User: The target is a DUF1801 domain-containing protein from the Terrabacteria group.

Target sequence: MAAPTTVDEYMAALPPERRAAVEHLRQTVRAAAPEATETISYLMPAFRTHGQFLVSFAAFKNHYSLFPASEAVIEALGEALTPYLAGKGTIRFPADTPIPTAIVTKIVKVRLAENEARAASEEVGERPRIPARTHPSEV

Starting nanobody, numbered sequentially along the chain: DVQLVESGGGLVQPGGSLRLSCAASESIFSHFLMAWYRQGPGEQRELVAVIANAGDTPYADSVKGRFTISRDNAKNMVYLLMSNLRPEDTAVYYCNRDPNAPWGQGTQVTVSS

The two are predicted to dock like this:
């Protein structure tokens, strides 16, 4: 089997301590977003809701990465997220400390709310409608 | 809505090397993951390598140890260094942030056997 097609396959290739941490991330996401569908995306464990990317995560040599740190996630978590931000859009948890479950849970819930909002907007936008700019209406 | 320009493809013998380049607009480049995809003759487009803004790099198993993805955040460039090339690496190579975004023209890599 050349590349993992399931999260279980991805996990099997990890050293035991990395596997335990990624399993913890996996279960934290499941608890926070029980309707999410588990898959492999970007060559990493990923979850989707409402047909949209929710989060992905992976183990690396000295850290675990969680994606994405959207603007909504950054705003909602504020200073609590600052120690873990890497670049724009990446959250890193050092491998030598426990992954903070409460932070991961909040990230997932913010992402879930973003996907729910996008799905509601896409339902409205998918039907041909008279746009507000051609027939202005009160908001 | 990202303007993407791939370059650096060409004809190369088996065992050879090529370096692909991808230029993208700052707004999309600096937020998320960037990736290289490829589409071989008669095949579906497949994900080859991923790079996060911070430099994290997952690879497809078929290219691990042979390909290296990298980025220059100051220039909004993504690169794919391909070494030990094989005939099965023959494809049009594309960069993108995700498969639902508009695609560039790609760059042809041909490895003659």
């Amino acid at each position: 089997m050349a590349a993992p097609t399931t999260v279980d396959e991805y996990m099997a290739a990890l050293p035991p301590e990395r596997r335990a941490a990624v399993e913890h991330l996996r279960q934290t996401v499941r608890a926070a977003a029980p309707e999410a569908t588990e898959t492999i995306s970007y060559l990493m464990p990923a979850f989707r809701t409402h047909g949209q990317f929710l989060v992905s995560f992976a183990a690396f040599k000295n850290h675990y990465s969680l994606f994405p740190a959207s603007e909504a996630v950054i705003e909602a978590l504020g200073e609590a997220l600052t120690p873990y931000l890497a670049g724009k859009g990446t959250i890193r948890f050092p491998a030598d400390t426990p992954i903070p479950t409460a932070i991961v849970t909040k990230i997932v819930k913010v992402r879930l709310a973003e996907n729910e909002a996008r799905a509601a907007s896409e339902e409205v936008g998918e039907r041909p409608r008279i746009p507000a700019r051609t027939h202005p209406s009160e908001v | 809505d990202v303007q993407l320009v791939e370059s650096g493809g060409g004809l190369v013998q088996p065992g050879g090397s090529l370096r692909l380049s991808c230029a993208a607009s700052e707004s999309i480049f600096s937020h998320f993951l960037m990736a290289w995809y490829r589409q071989g003759p008669g095949e579906q487009r497949e994900l080859v390598a991923v790079i996060a803004n911070a430099g994290d790099t997952p690879y497809a198993d078929s290219v691990k140890g042979r390909f290296t993805i990298s980025r220059d955040n100051a220039k909004n460039m993504v690169y794919l260094l391909m070494s030990n090339l094989r005939p099965e690496d023959t494809a049009v190579y594309y960069c993108n942030r995700d498969p639902n975004a508009p695609w560039g023209q790609g760059t042809q890599v041909t490895v003659s056997s």

Reply: All structures and effects on binding discussed here are computed by a model, not measured.

User: What does M34I do in the nanobody's CDR1?

Reply: Predicted binding is essentially unchanged. Neither Met34 nor Ile34 makes steady contact with the target, so this hydrophobic swap seems to matter little. The starting design remains the template, the best design so far, on which each mutant is built.

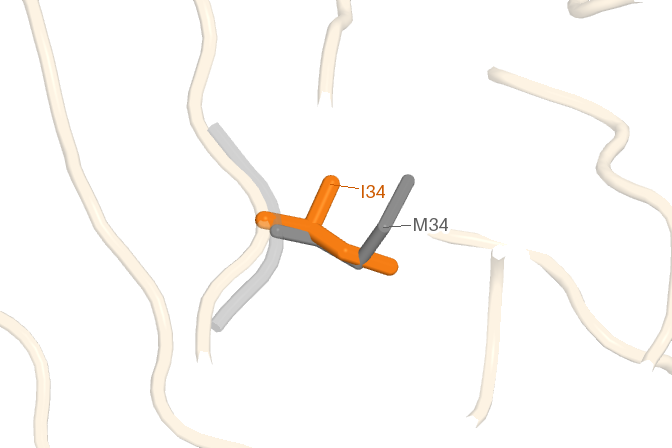
M34I, with the old side chain gray and the new one orange; target residues, blue in these close-ups, are too distant to appear. These views use one predicted model apiece and draw its polar contacts as dashes; a bond that most other predictions lack is treated as absent in the text.

User: How does R97Y in CDR3 fare?

Reply: It underperforms in silico, so Arg97 stays. The arginine only grazes the target's Tyr42, yet with tyrosine the model cannot place the nanobody confidently. So faint a contact does not explain the loss.

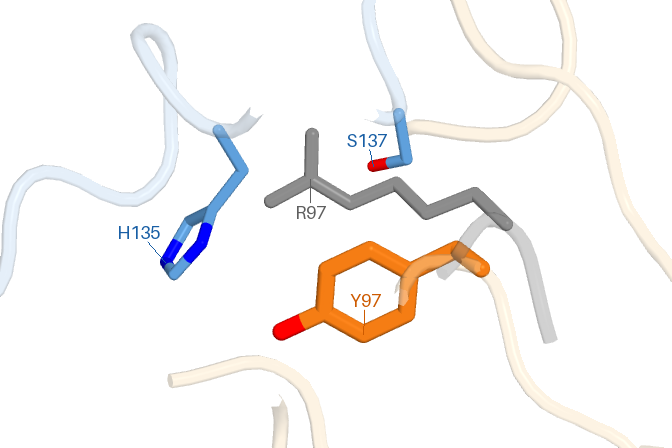
R97Y with target residues His135 and Ser137.

User: And S30N in CDR1?

Reply: The modelled interaction holds about steady. Serine and asparagine, both small and polar, merely brush the target's Lys88. The template keeps Ser30.

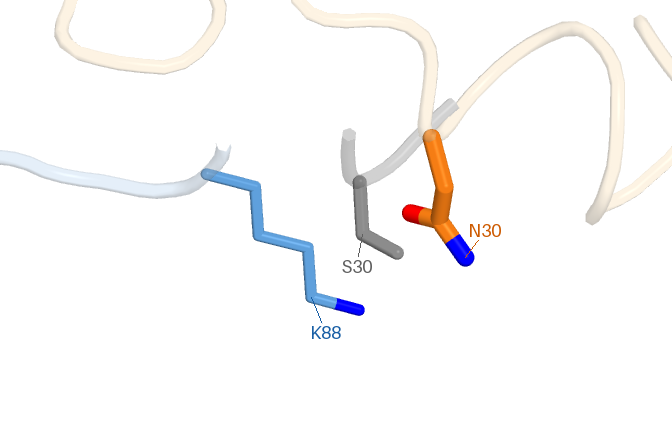
S30N with the target's Lys88.

User: What about L33F, in the same loop?

Reply: This mutant is predicted to bind more tightly and becomes the template. Leu33 rests against the target's Tyr42 and Phe67, while Phe33 keeps both and also reaches Met44. The nanobody's Asp56 gains contact with Phe67 too. A broad, nonpolar ring probably covers this aromatic and hydrophobic patch more fully than leucine does.

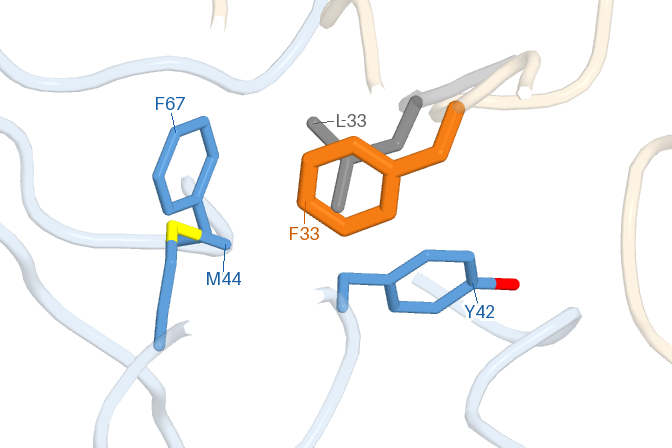
L33F with target residues Tyr42, Met44 and Phe67.

User: What happens with Y59F in CDR2?

Reply: The modelled interaction gets much weaker, and the template retains Tyr59. Removing the hydroxyl ends a marginal contact with the target's Leu43, and the backbone of the nanobody's Ala54 loses its hydrogen bond to the target's Arg92. That change several residues away suggests an indirect effect on how the loop sits.

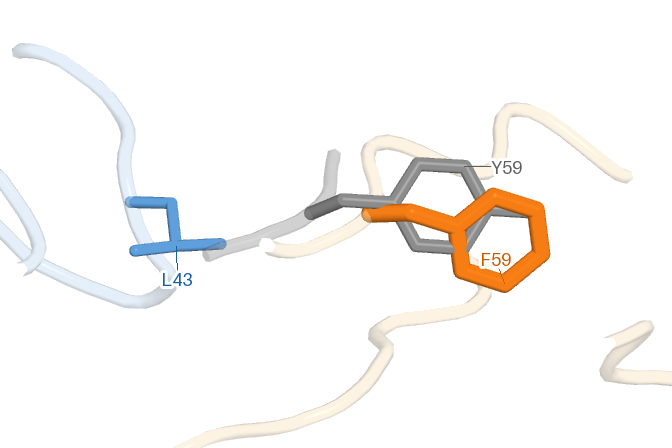
Y59F with the target's Leu43.

User: How does V50T in CDR2 compare with the template?

Reply: It is predicted to destabilize the complex and is not kept. Val50 lies against the target's Tyr42 and Leu43. Threonine, similar in shape but polar, still touches Tyr42 and hydrogen-bonds to its backbone, but loses Leu43. The new bond apparently does not repay the lost nonpolar packing.

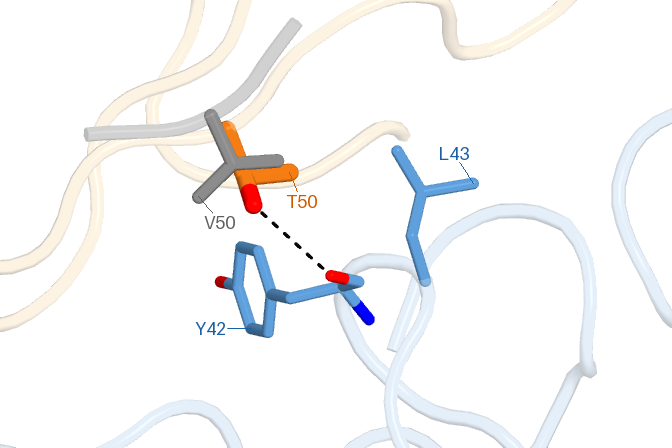
V50T with target residues Tyr42 and Leu43.

User: What is the effect of P58S, also in CDR2?

Reply: By the model, this mutant is less likely to bind, so Pro58 stays. The proline ring nestles against the target's Leu43, Met44 and Phe60, whereas serine holds only Leu43. The nanobody's Asp56 also slips off the target's Phe67. A small polar side chain seems a poor match for this greasy surface, and proline's rigidity may help as well.

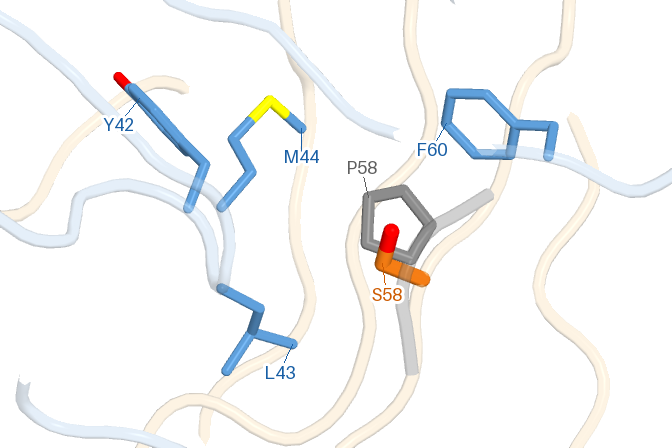
P58S with target residues Tyr42, Leu43, Met44 and Phe60.

User: What does Y59H do?

Reply: Binding is predicted to be weaker, and the template is unchanged. Histidine offers a smaller, polar ring that skims the target's Leu43 just as tyrosine does. The contacts give no clear reason for the drop.

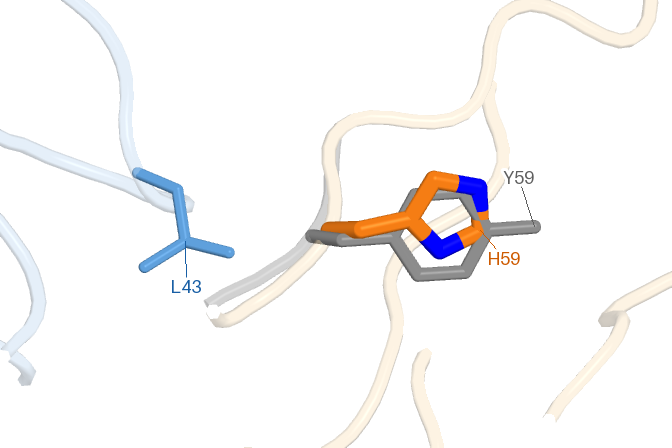
Y59H with the target's Leu43.

User: And F33Y in CDR1?

Reply: It underperforms badly in silico, leaving Phe33 in place. Tyrosine still meets the target's Tyr42 and Met44 but no longer packs against Phe67. The added hydroxyl may be hard to accommodate in this largely nonpolar spot, pushing the ring out of position.

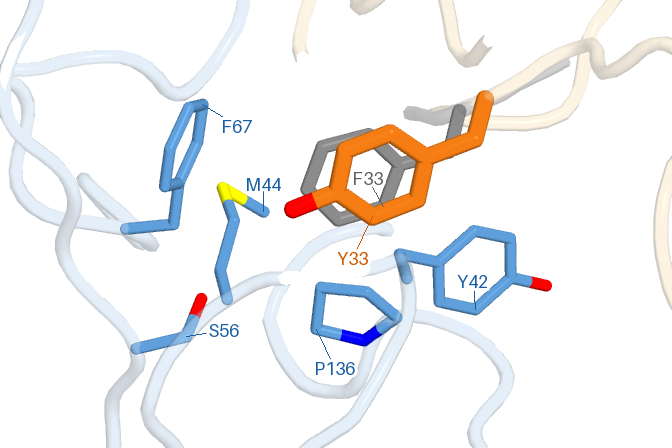
F33Y with target residues including Tyr42, Met44 and Phe67.

User: How about Y59V?

Reply: The model makes this mutant less likely to bind than the template, so it is dropped. Valine keeps the faint touch on the target's Leu43, but the nanobody's Asp56 loses a hydrogen bond that it makes to the target's His63 in the template. Again, position 59 may be acting through its neighbors in the loop.

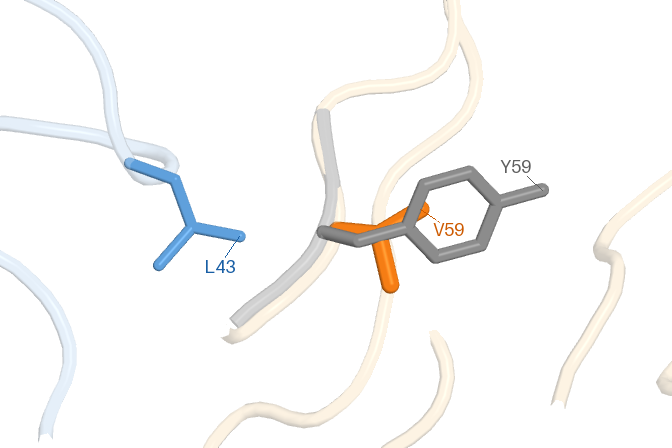
Y59V with the target's Leu43.

User: What comes of G55W in CDR2?

Reply: It is predicted to destabilize the complex severely, and Gly55 stays. Glycine hardly reaches the target's Arg92, while tryptophan packs against it. However, the nanobody's Ala54 loses both its contact with the target's Thr90 and its backbone hydrogen bond to Arg92. The bulky ring probably displaces the loop, or the turn may need glycine's backbone freedom.

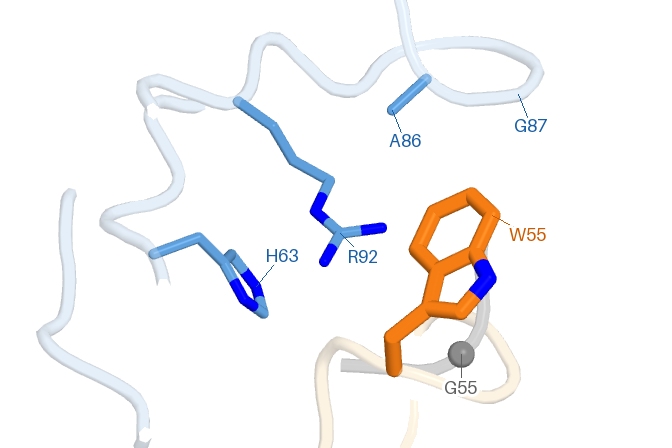
G55W with target residues His63, Ala86, Gly87 and Arg92.

User: What about D56F, next door?

Reply: This mutant is predicted to bind far more weakly and is set aside. In the template, Asp56 forms a salt bridge with the target's Arg92, hydrogen-bonds to His63 and Ser65, and touches Phe60 and Phe67. With phenylalanine, no reliable bound arrangement emerges. Despite the aromatic neighbors, this site appears to call for a compact, negatively charged hydrogen-bond acceptor.

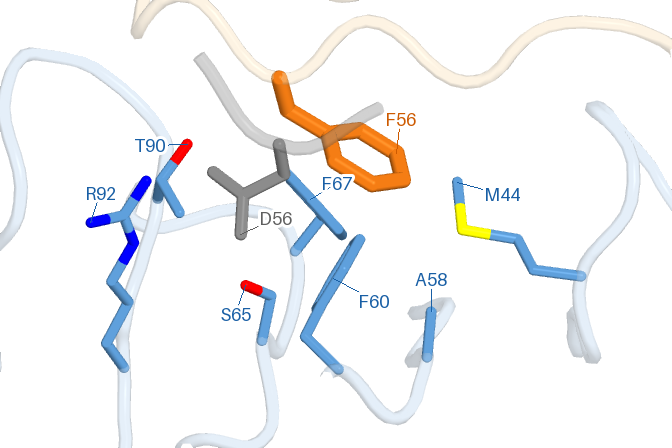
D56F with target residues including Phe60, Ser65, Phe67 and Arg92.

User: How does Y59E turn out?

Reply: The modelled interaction weakens, so Tyr59 is retained. Glutamate, like tyrosine, only grazes the target's Leu43, and the nanobody's Asp56 loses contact with the target's Phe67. Aromatic, aliphatic and charged replacements all fall short here. Tyrosine may help support CDR2, though its slight target contact cannot establish that.

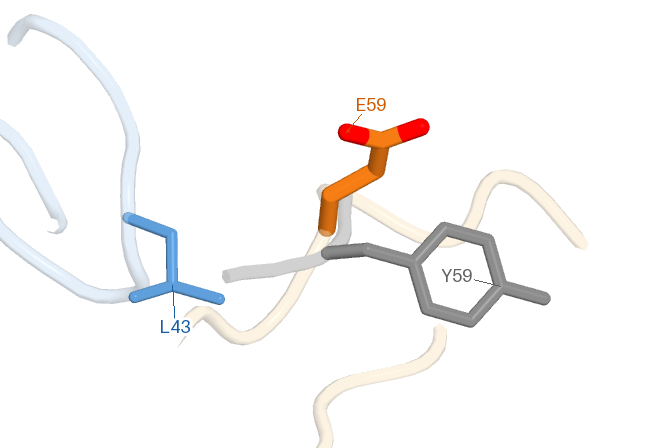
Y59E with the target's Leu43.

User: What does V50L do?

Reply: By the model, it is much less likely to bind, and Val50 stays. Valine sits against the target's Tyr42 and Leu43, but leucine leaves the nanobody's position uncertain. Both are hydrophobic, so the likely difficulty is leucine's greater length and different branching.

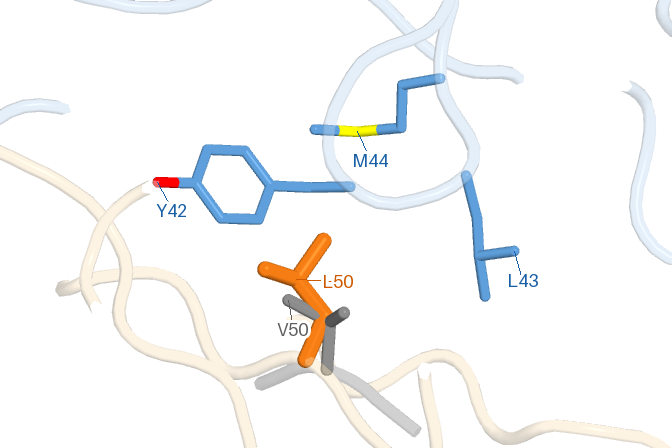
V50L with target residues Tyr42, Leu43 and Met44.

User: And F29V in CDR1?

Reply: It strongly outperforms the template in silico and replaces it, carrying L33F along. Neither Phe29 nor Val29 has a steady target contact, so the visible changes lie elsewhere. The nanobody's Phe33 gains the target's His135, while its Phe32 leaves the target's Gly89 and its Asp56 leaves Phe67. The smaller side chain may let CDR1 settle differently, although the contacts only partly explain so large a gain.

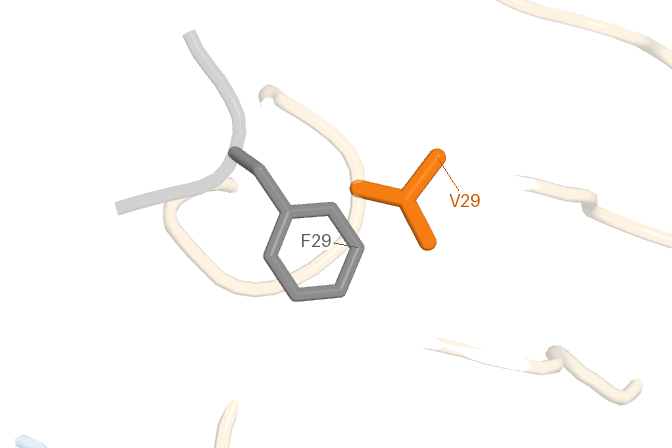
F29V, with no target residue near enough to be drawn.

User: What is the result of F33E?

Reply: The complex is predicted to be greatly destabilized, so Phe33 remains. In the current template its ring contacts the target's Tyr42, Phe67, His135, Pro136 and Ser137. With glutamate, the model finds no convincing way to seat the nanobody. Giving up the ring and placing a charge among those aromatic residues is probably costly.

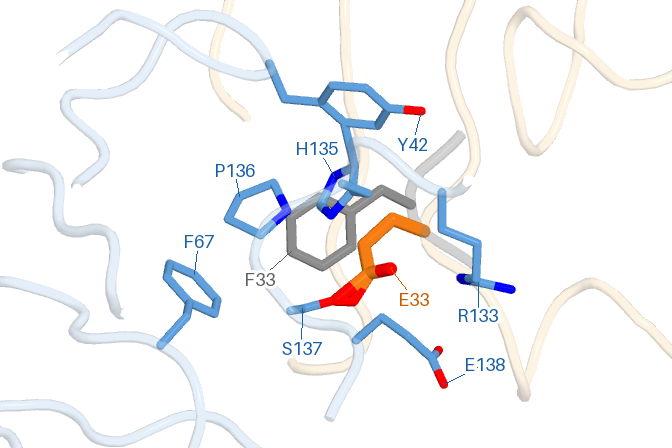
F33E with target residues including Tyr42, Phe67, His135, Pro136 and Ser137.

User: How does V50I fare?

Reply: Much weaker binding is predicted, and the template keeps Val50. Isoleucine branches like valine and adds just one carbon, yet valine's packing on the target's Tyr42 and Leu43 gives way to an uncertain placement. Together with leucine and threonine, this suggests a tight space that suits a small, nonpolar side chain.

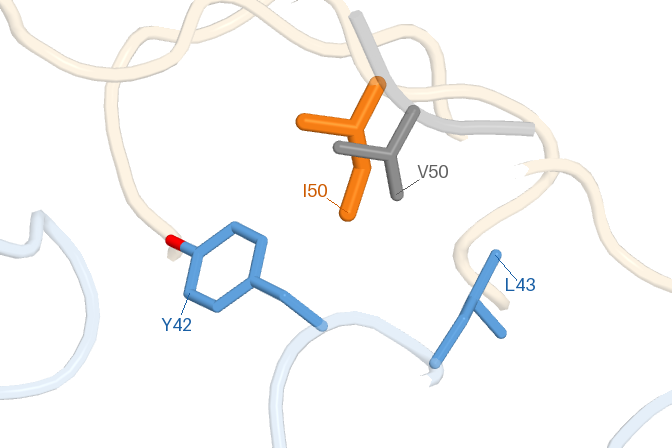
V50I with target residues Tyr42 and Leu43.

User: Which design is best overall?

Reply: The nanobody with F29V+L33F is predicted to bind far more tightly than the starting design, and its interface is modelled with confidence.

Its sequence: DVQLVESGGGLVQPGGSLRLSCAASESIVSHFFMAWYRQGPGEQRELVAVIANAGDTPYADSVKGRFTISRDNAKNMVYLLMSNLRPEDTAVYYCNRDPNAPWGQGTQVTVSS

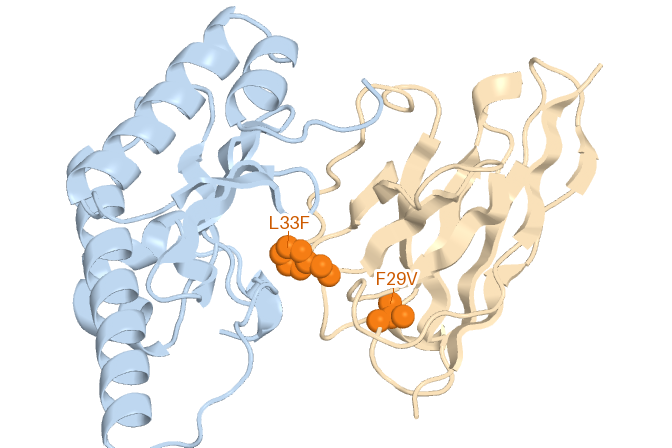
The whole final complex, with the target pale blue, the nanobody pale orange, and the side chains changed by F29V+L33F as orange spheres.

User: What does this target want from a binder?

Reply: The predictions favor closely fitted nonpolar side chains over the target's Tyr42, Leu43, Met44, Phe60 and Phe67. On the nanobody, that means phenylalanine at 33, which also reaches the target's His135 to Ser137, valine at 50 and proline at 58. The nanobody's Leu47 and Ala52 add to this packing, and its Phe32 meets the target's His135 and Glu138, though no mutant tests those positions.

The model also favors a polar anchor, with the nanobody's Asp56 engaging the target's Arg92, His63 and Ser65, and the backbone of Ala54 bonding to Arg92. Arg97 is worth keeping, and in the final design its backbone hydrogen-bonds to the target's Tyr42 and His135. Val29, Gly55 and Tyr59 are preferred despite little or no direct contact, perhaps because they shape the loops.

The predictions argue against a hydroxyl or negative charge at 33, extra size or polarity at 50, serine at 58, bulky aromatics at 55 or 56, and replacing Tyr59. Even a new contact can accompany weaker predicted binding when existing packing or hydrogen bonds are lost.